Designing a nanobody against RcsF

A valine on one helix of RcsF, a protein from Celerinatantimonas, offers a small hydrophobic knob, and the starting nanobody gathers its CDR3 loop around it. Every structure described here, and every gain, loss or tie in binding, is computed rather than measured.

The target sequence is: MKKTLLVRSVLLTATFLLSACSSQDYQVKSNLDPHNIKEYFKTSGVQVMSPHELLTHNYKVIGTIEGDSCQEKSNQPPADIVHARVDILNKAANRHADAVVFAHCISFPADNVCLSSVSCFAKAVKLLDK

The starting nanobody is: QVQLVESGGGLVRTGGSLRLSCAASGSSLSDSNVKWYRQAPGLQREWIATIDSSGSTMYASSVEGRFTGSRENEETVYLYLNNLEPEDTAVYYCEVSNERTLKIYWGQGTQVTVSS

Predicted complex (target, then binder):
């Protein structure tokens, strides 16, 4: 097993990187190879600012963004804030925001779609003095 | 650079126990949620346990009462697998999600094989 594990680790790593690196599913990457880092920086092209930090800039509000995490099946983890906020960052990047300011999150009990769900909100902005 | 390494897998008989570890290098796990998943051949990956940043734990019903997660220190989390059955045979993975940076990492997996 251990010796064959090294060979199988290479194959399994490649397979699971493809499966776990369904990067669109959770905006996350499995390990630290360059493809995982690239996907992280793609979402981090949007800065996270505190309200105080935002006040030091000239900016224009482009909208409020809702990000969601939903546990659809019992073999998936419960919804959580990290995944909901990653969803915000992806949406903000798609709207070409320069920064977001996170606001509150709300947890919901089970419904017909989600066994658990979390929604988070953020203000998305363009920076005019960047 | 953060790296995650799962270890502790191996071959055990039915009823046996293993301790899996998820070890981070280059970062602390103190602000991170740690999730364990497993994937048997030909099946979808399934979530089995979460150890959140506060140390609270949640388990899938398939493993509750048999598996226990705990934090060892700021760099290592354990999953204790007890009363193992052949159906627990899978590659086990940890996922680390950092609450501050919103970075999420996966390890390479560790094989657990339970013989009858």
């Amino acid at each position: 097993m251990k010796k064959t594990l090294l060979v199988r680790s290479v194959l399994l790593t490649a397979t699971f990187l493809l499966s776990a690196c369904s990067s669109q599913d959770y905006q996350v990457k499995s390990n630290l190879d360059p493809h995982n880092i690239k996907e992280y920086f793609k979402t981090s092209g949007v800065q996270v600012m505190s309200p105080h930090e935002l006040l030091t800039h000239n900016y224009k509000v482009i909208g409020t963004i809702e990000g969601d995490s939903c546990q659809e099946k019992s073999n998936q983890p419960p919804a959580d804030i990290v995944h909901a906020r990653v969803d915000i960052l992806n949406k903000a990047a798609n709207r070409h925001a320069d920064a977001v300011v996170f606001a509150h999150c709300i947890s919901f009990p089970a419904d017909n779609v989600c066994l658990s769900s979390v929604s988070c909100f953020a203000k998305a902005v363009k920076l005019l003095d960047k | 650079q953060v790296q995650l390494v799962e270890s502790g897998g191996g071959l055990v008989r039915t009823g046996g126990s293993l301790r899996l570890s998820c070890a981070a290098s280059g970062s602390s796990l103190s602000d991170s949620n740690v999730k364990w998943y497993r994937q048997a051949p030909g099946l979808q990956r399934e979530w089995i346990a979460t150890i959140d940043s506060s140390g609270s734990t949640m388990y899938a019903s398939s493993v509750e009462g048999r598996f226990t997660g705990s934090r060892e220190n700021e760099e290592t989390v354990y999953l204790y697998l007890n009363n193992l059955e052949p159906e627990d045979t899978a590659v086990y993975y940890c996922e680390v999600s950092n609450e501050r940076t919103l970075k999420i990492y996966w390890g390479q997996g560790t094989q657990v094989t339970v013989s009858s």

Residues are numbered sequentially along each chain, not by an antibody scheme. The knob is target Val82, and binder Ser97, Glu99, Leu102 and Ile104 all rest against it. Nearby, binder Trp47 lies along the target loop containing Pro77 and Pro78, while binder Lys35 forms a salt bridge with target Asp80. Each trial alters the best binder so far, called the working design, and is compared with it.

Trial 1. What happens when Lys103, in CDR3, is changed to Trp?

Prediction: The variant is a much poorer predicted binder. Lys103 has no stable contact with the target, and with Trp in its place the nanobody cannot be positioned reliably. A large aromatic ring offers surface to bury, but there is no trustworthy contact here to show where it goes. The starting design stays.

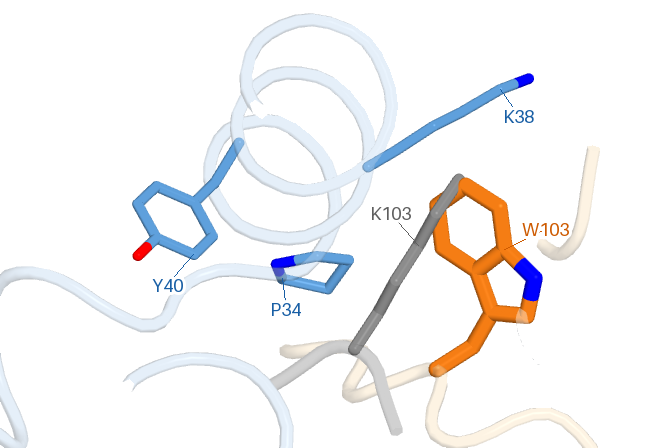
Lys103 to Trp near target Pro34, Lys38 and Tyr40, with the old side chain in gray, the new one in orange and target residues in blue. The close-ups each come from a single predicted structure, whose polar contacts are dashed; the description keeps to bonds found in a majority of the models.

Trial 2. How does CDR3 respond to Lys103 to Asp together with Ile104 to Tyr?

Prediction: This pair gives a poorer predicted binder. Ile104 had been lying against target Val82 and His83, and the variant has no dependable binding pose. Either the charge reversal at 103 or the bulkier ring at 104 could be responsible, and neither is kept.

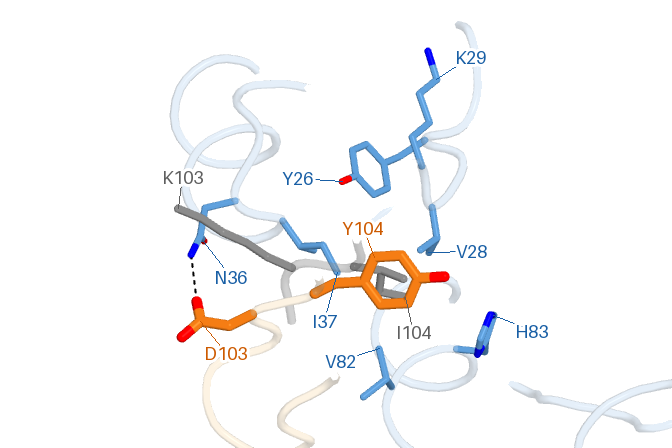
Ile104 to Tyr and Lys103 to Asp, with target residues including Asn36, Ile37, Val82 and His83.

Trial 3. What about Met58 to Glu in CDR2, combined with Glu99 to Phe in CDR3?

Prediction: A far poorer predicted binder results. Before the substitutions, Met58 touches target Pro78 and Glu99 touches target Val82; afterwards, the arrangement of the complex is uncertain. A carboxylate is plausibly a poor partner for a nonpolar proline ring, but its effect cannot be separated from that of Phe99. Both are dropped.

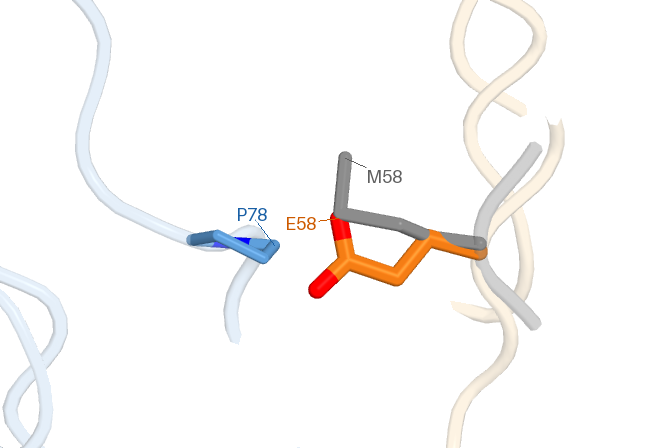
Met58 to Glu beside target Pro78.

Trial 4. What does Asn98 to Met do in CDR3?

Prediction: It makes the nanobody a poorer predicted binder. Asn98 only grazes target Val82, yet the Met variant finds no convincing placement. So faint a contact does not explain the loss, though an effect on loop shape is possible. Asn98 remains.

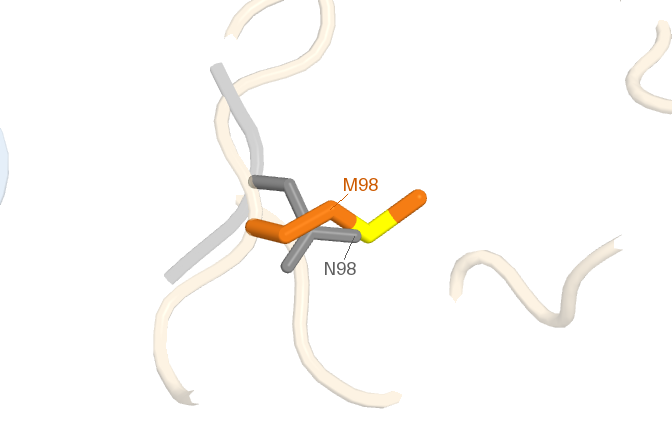
Asn98 to Met, with no target residue near enough to be drawn.

Trial 5. What follows from making Met58 to Trp and Lys103 to Trp at once?

Prediction: The result is a better predicted binder, and it becomes the working design. Trp58 sits on target Pro78, as Met did, and Trp103 lies against target His35 and Asn36, where Lys had no lasting partner.

The nanobody also shifts on the target. Binder Glu99 now reaches target Ile81, and the backbones of Glu99 and Arg100 form hydrogen bonds with target Arg85 and Lys38, respectively. In exchange, binder Tyr37 leaves target Pro77, Trp47 loses its backbone bond with target Asn75, and Ile104 leaves target His83. Since Trp103 alone was harmful in trial 1, its value appears to depend on Trp58. Aromatic rings stack well on proline, so Trp58 may support a pose in which Trp103 becomes useful.

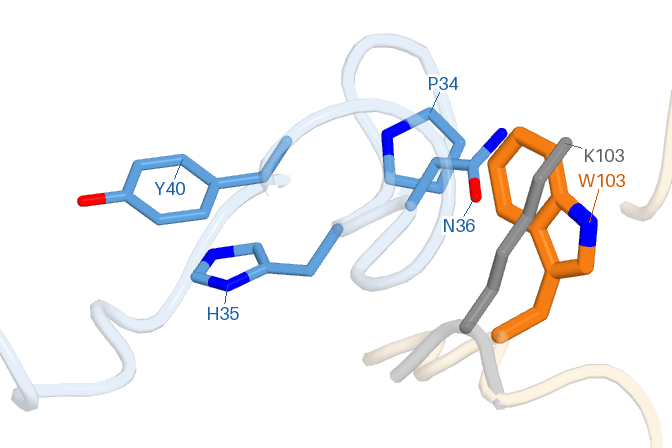
Lys103 to Trp with target Pro34, His35, Asn36 and Tyr40.

Trial 6. With both tryptophans present, how does Ile104 to Tyr fare?

Prediction: This is a much poorer predicted binder. In the shifted pose, Ile104 pairs its backbone with that of target His35 and sets its side chain against target Ile37. With Tyr, no reliable complex emerges. A compact, branched hydrocarbon seems to suit this spot better than a long ring with a polar tip, and Ile104 is retained.

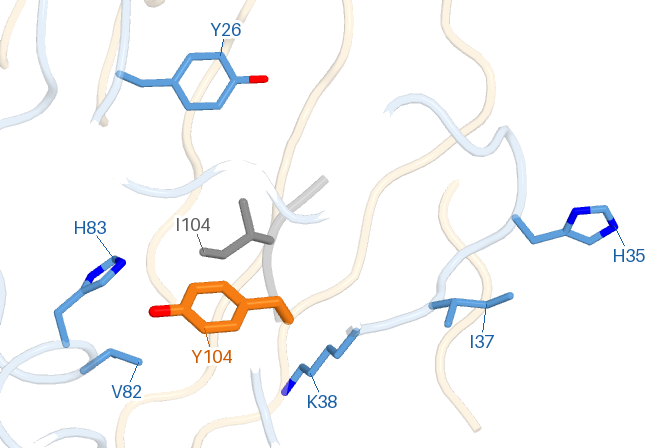
Ile104 to Tyr among target residues including His35, Ile37, Val82 and His83.

Trial 7. What is the effect of Arg100 to Lys in CDR3?

Prediction: The variant is a comparable predicted binder, so the working design keeps Arg. The hydrogen bond to target Lys38 survives, which makes sense because position 100 forms it through its backbone. Binder Thr50 also gains a contact with target Pro78, without evident benefit. Either long, flexible, positive side chain appears acceptable here.

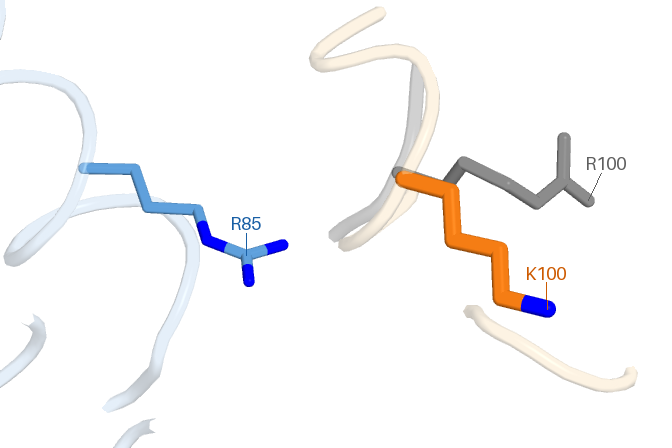
Arg100 to Lys beside target Arg85.

Trial 8. Over in CDR1, what comes of Asp31 to Tyr?

Prediction: Tyr31 yields a better predicted binder and is carried forward. Neither the old nor the new residue holds a steady contact with the target. Binder Thr50 picks up target Pro78, but it did so in trial 7 with no gain, so the contacts leave this improvement unexplained.

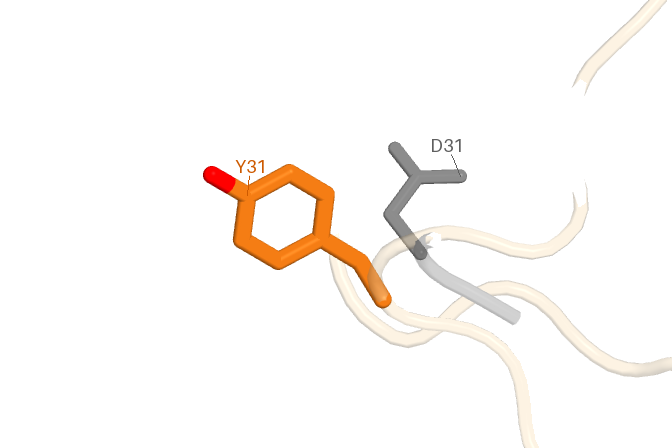
Asp31 to Tyr, with no target residue within drawing distance.

Trial 9. What happens with Trp103 to Lys, which restores the starting residue?

Prediction: The nanobody becomes a far poorer predicted binder. Trp103 had covered target His35 and Asn36, whereas Lys settles on nothing. The pose moves, separating binder Thr50 from target Pro78 and Glu99 from target Ile81, and breaking the bond from Arg100 to target Lys38. This single substitution shows that Trp103 matters in the current design, probably because its broad ring steadies CDR3 against the target loop. It stays.

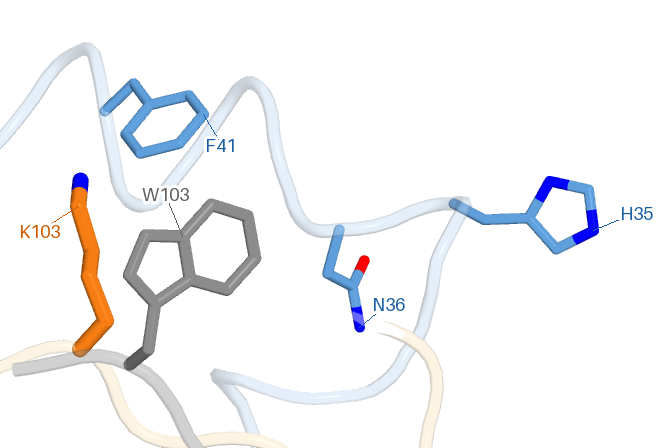
Trp103 to Lys with target His35, Asn36 and Phe41.

Trial 10. How do Glu95 to Asp and Trp103 to Tyr, both in CDR3, perform together?

Prediction: They produce a poorer predicted binder. Glu95 had brushed target Lys29 and Ser30, and the shorter Asp has no regular partner. Tyr103 touches and hydrogen bonds to target Asn36 but gives up His35. The pose shifts, and binder Trp106 comes off target Ser30. The smaller ring may cover too little of the loop, although Asp95 could share the blame. The working design is unchanged.

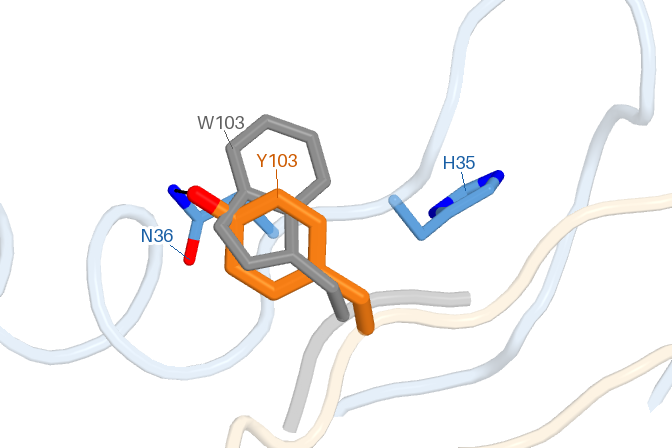
Trp103 to Tyr beside target His35 and Asn36.

Trial 11. Near the end of CDR3, what does Tyr105 to Thr bring?

Prediction: It gives a much better predicted binder, which becomes the working design. Tyr105 had leaned on target Pro34, and Thr hardly reaches it. The new contacts appear elsewhere: binder Arg45, in the framework, hydrogen bonds to the backbone of target Ser30 and lies against target Leu32, while binder Trp106 lets go of target Asn31. One reading is that the bulky Tyr held this target loop away from the framework. A residue can touch the target and still stand in the way of a closer fit.

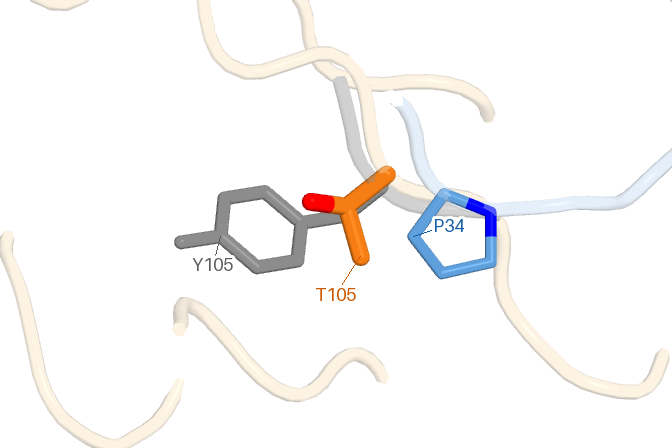
Tyr105 to Thr beside target Pro34.

Trial 12. What happens when the substitution is Arg100 to Trp?

Prediction: A poorer predicted binder comes out, and Arg100 stays. Trp gains a contact with target Arg85, but the backbone hydrogen bond to target Lys38 disappears. Lys preserved that bond at no cost in trial 7, which suggests that a bulky ring disturbs a backbone position worth more than the added packing.

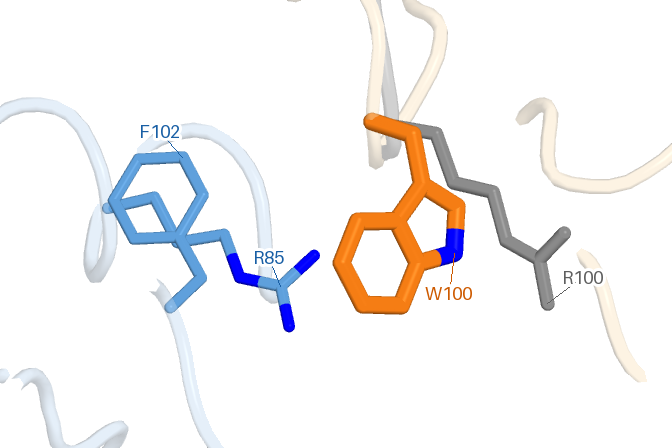
Arg100 to Trp with target Arg85 and Phe102.

Trial 13. What about Arg100 to Tyr alongside Ile104 to Met?

Prediction: Together they make a much poorer predicted binder. Tyr100 loses the backbone bond and only skims target Lys38 and Arg85. Met104 keeps the backbone pairing with target His35 and the contact with Ile37, and extends to target Val28, but no longer packs against His35. Binder Trp106 gains packing and a hydrogen bond at target Asn31, while Arg45 slips off target Leu32. The lost bond at 100 echoes trial 12, though either substitution may contribute. Neither is adopted.

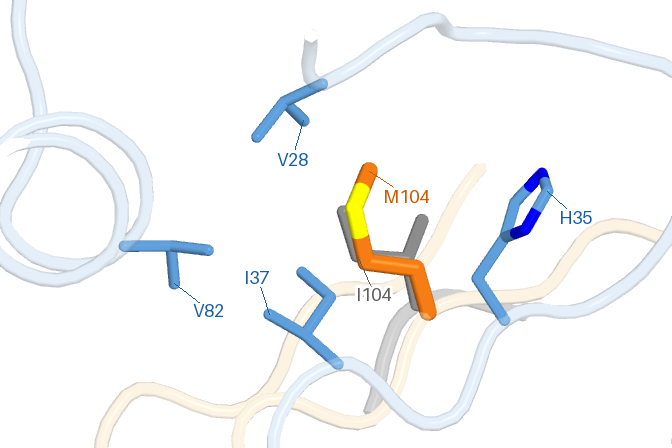
Ile104 to Met with target Val28, His35, Ile37 and Val82.

Trial 14. How does Glu99 to Leu play out in CDR3?

Prediction: The Leu variant is a far poorer predicted binder. Like Glu, it rests on target Ile81 and Val82, but its backbone no longer bonds to target Arg85. The links from binder Arg100 to target Lys38 and from Thr50 to target Pro78 go too. Glu may suit this place because its carbon stem can meet the hydrophobic residues while its charge complements the basic ones nearby. Glu99 is kept.

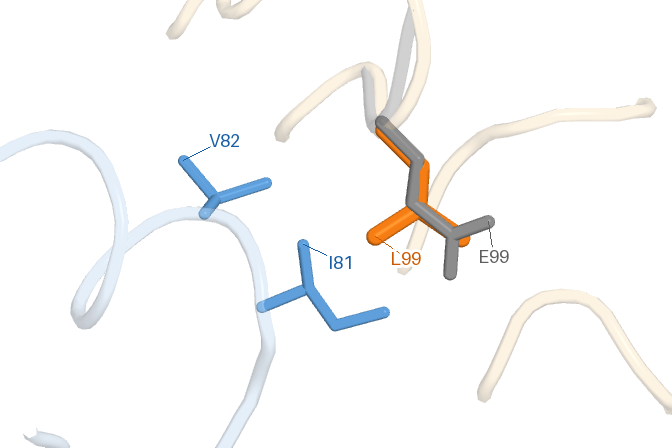
Glu99 to Leu with target Ile81 and Val82, the old binder laid onto the new pose.

Trial 15. What is the consequence of Leu102 to Gly in the same loop?

Prediction: This leaves a much poorer predicted binder. Leu102 nestles among target Lys38, Val82, Arg85 and Phe102, and pairs its backbone with target Ile37. The Gly variant has no well-defined pose. Removing the side chain probably both empties that hollow and loosens CDR3, and the working design retains Leu.

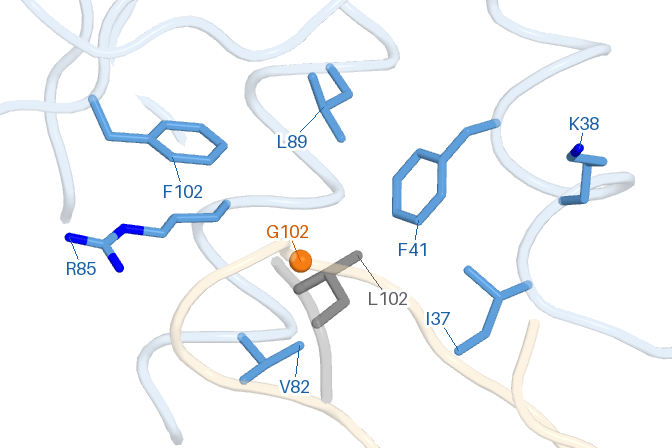
Leu102 to Gly among target residues including Ile37, Lys38, Val82, Arg85 and Phe102.

Trial 16. What does Ser97 to His, also in CDR3, change?

Prediction: With His, the nanobody is a far poorer predicted binder. Ser97 sits directly against target Val82, and the variant cannot be placed with confidence. There is likely too little room beside the valine for an imidazole ring. Ser97 stays.

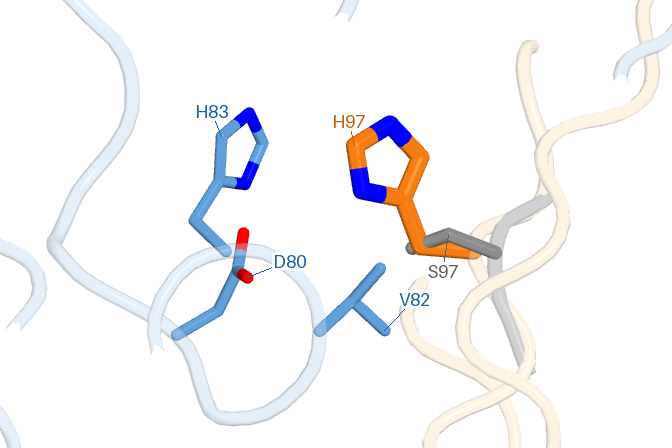
Ser97 to His with target Asp80, Val82 and His83, the variant laid onto the earlier design's pose.

Trial 17. Now that its neighbor is Thr105, how does Ile104 to Tyr fare?

Prediction: Once again it is a much poorer predicted binder, and it is set aside. This time the contacts can be read. Tyr keeps those that Ile made with target His35 and Ile37, adds target Val28, and hydrogen bonds to the backbone of target Lys29. However, binder Arg45 loses both target Ser30 and Leu32, and Trp106 returns to target Asn31, reversing the changes seen elsewhere in trial 11. The Met104 variant showed part of this pattern, so a longer side chain here may displace the target loop from the framework.

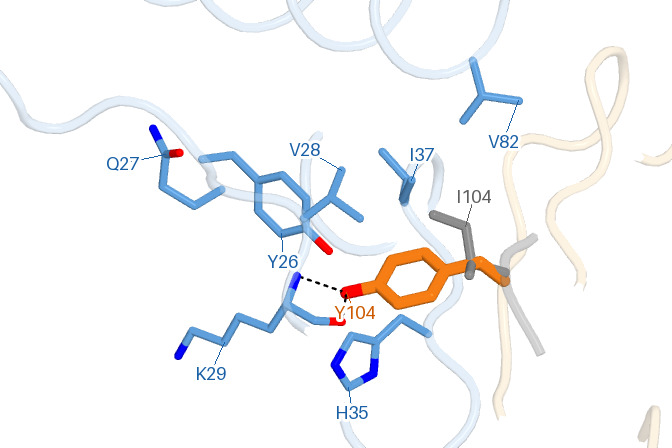
Ile104 to Tyr with target residues including Val28, Lys29, His35 and Ile37.

The best design overall is the one from trial 11, carrying Asp31 to Tyr, Met58 to Trp, Lys103 to Trp and Tyr105 to Thr. It is a much better predicted binder than the starting nanobody, and its interface is modelled with confidence.

Its sequence is: QVQLVESGGGLVRTGGSLRLSCAASGSSLSYSNVKWYRQAPGLQREWIATIDSSGSTWYASSVEGRFTGSRENEETVYLYLNNLEPEDTAVYYCEVSNERTLWITWGQGTQVTVSS

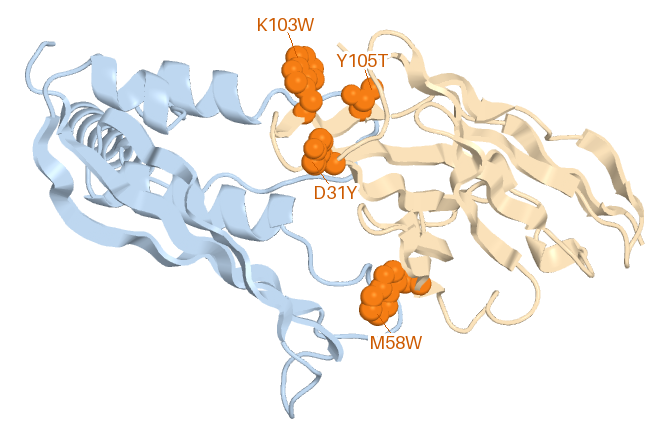
The whole final complex, with the target in pale blue, the binder in pale orange and the side chains that differ from the start as orange spheres.

The predictions favor a binder whose CDR3 fits closely around target Val82 while pairing its backbone with target His35 and Ile37. On the binder, that means a small residue at 97, Glu at 99, a flexible Arg or Lys at 100, a space-filling Leu at 102 and a compact Ile at 104. Trp is favored at 103, against target His35 and Asn36, when accompanied by Trp58 on target Pro78. A small Thr at 105 appears to let framework Arg45 reach target Ser30 and Leu32, and Tyr31 helps for reasons the contacts do not reveal. Binder Lys35 and Trp47 engage the target around Pro77 in both the starting and final models, though neither is varied.

The predictions disfavor rings at binder positions 97 and 100, Met at 98, Leu at 99, Gly at 102 and longer side chains at 104. Against this target, extra contacts from one larger residue are not expected to pay if they cost backbone hydrogen bonds or the fit of the neighboring loop.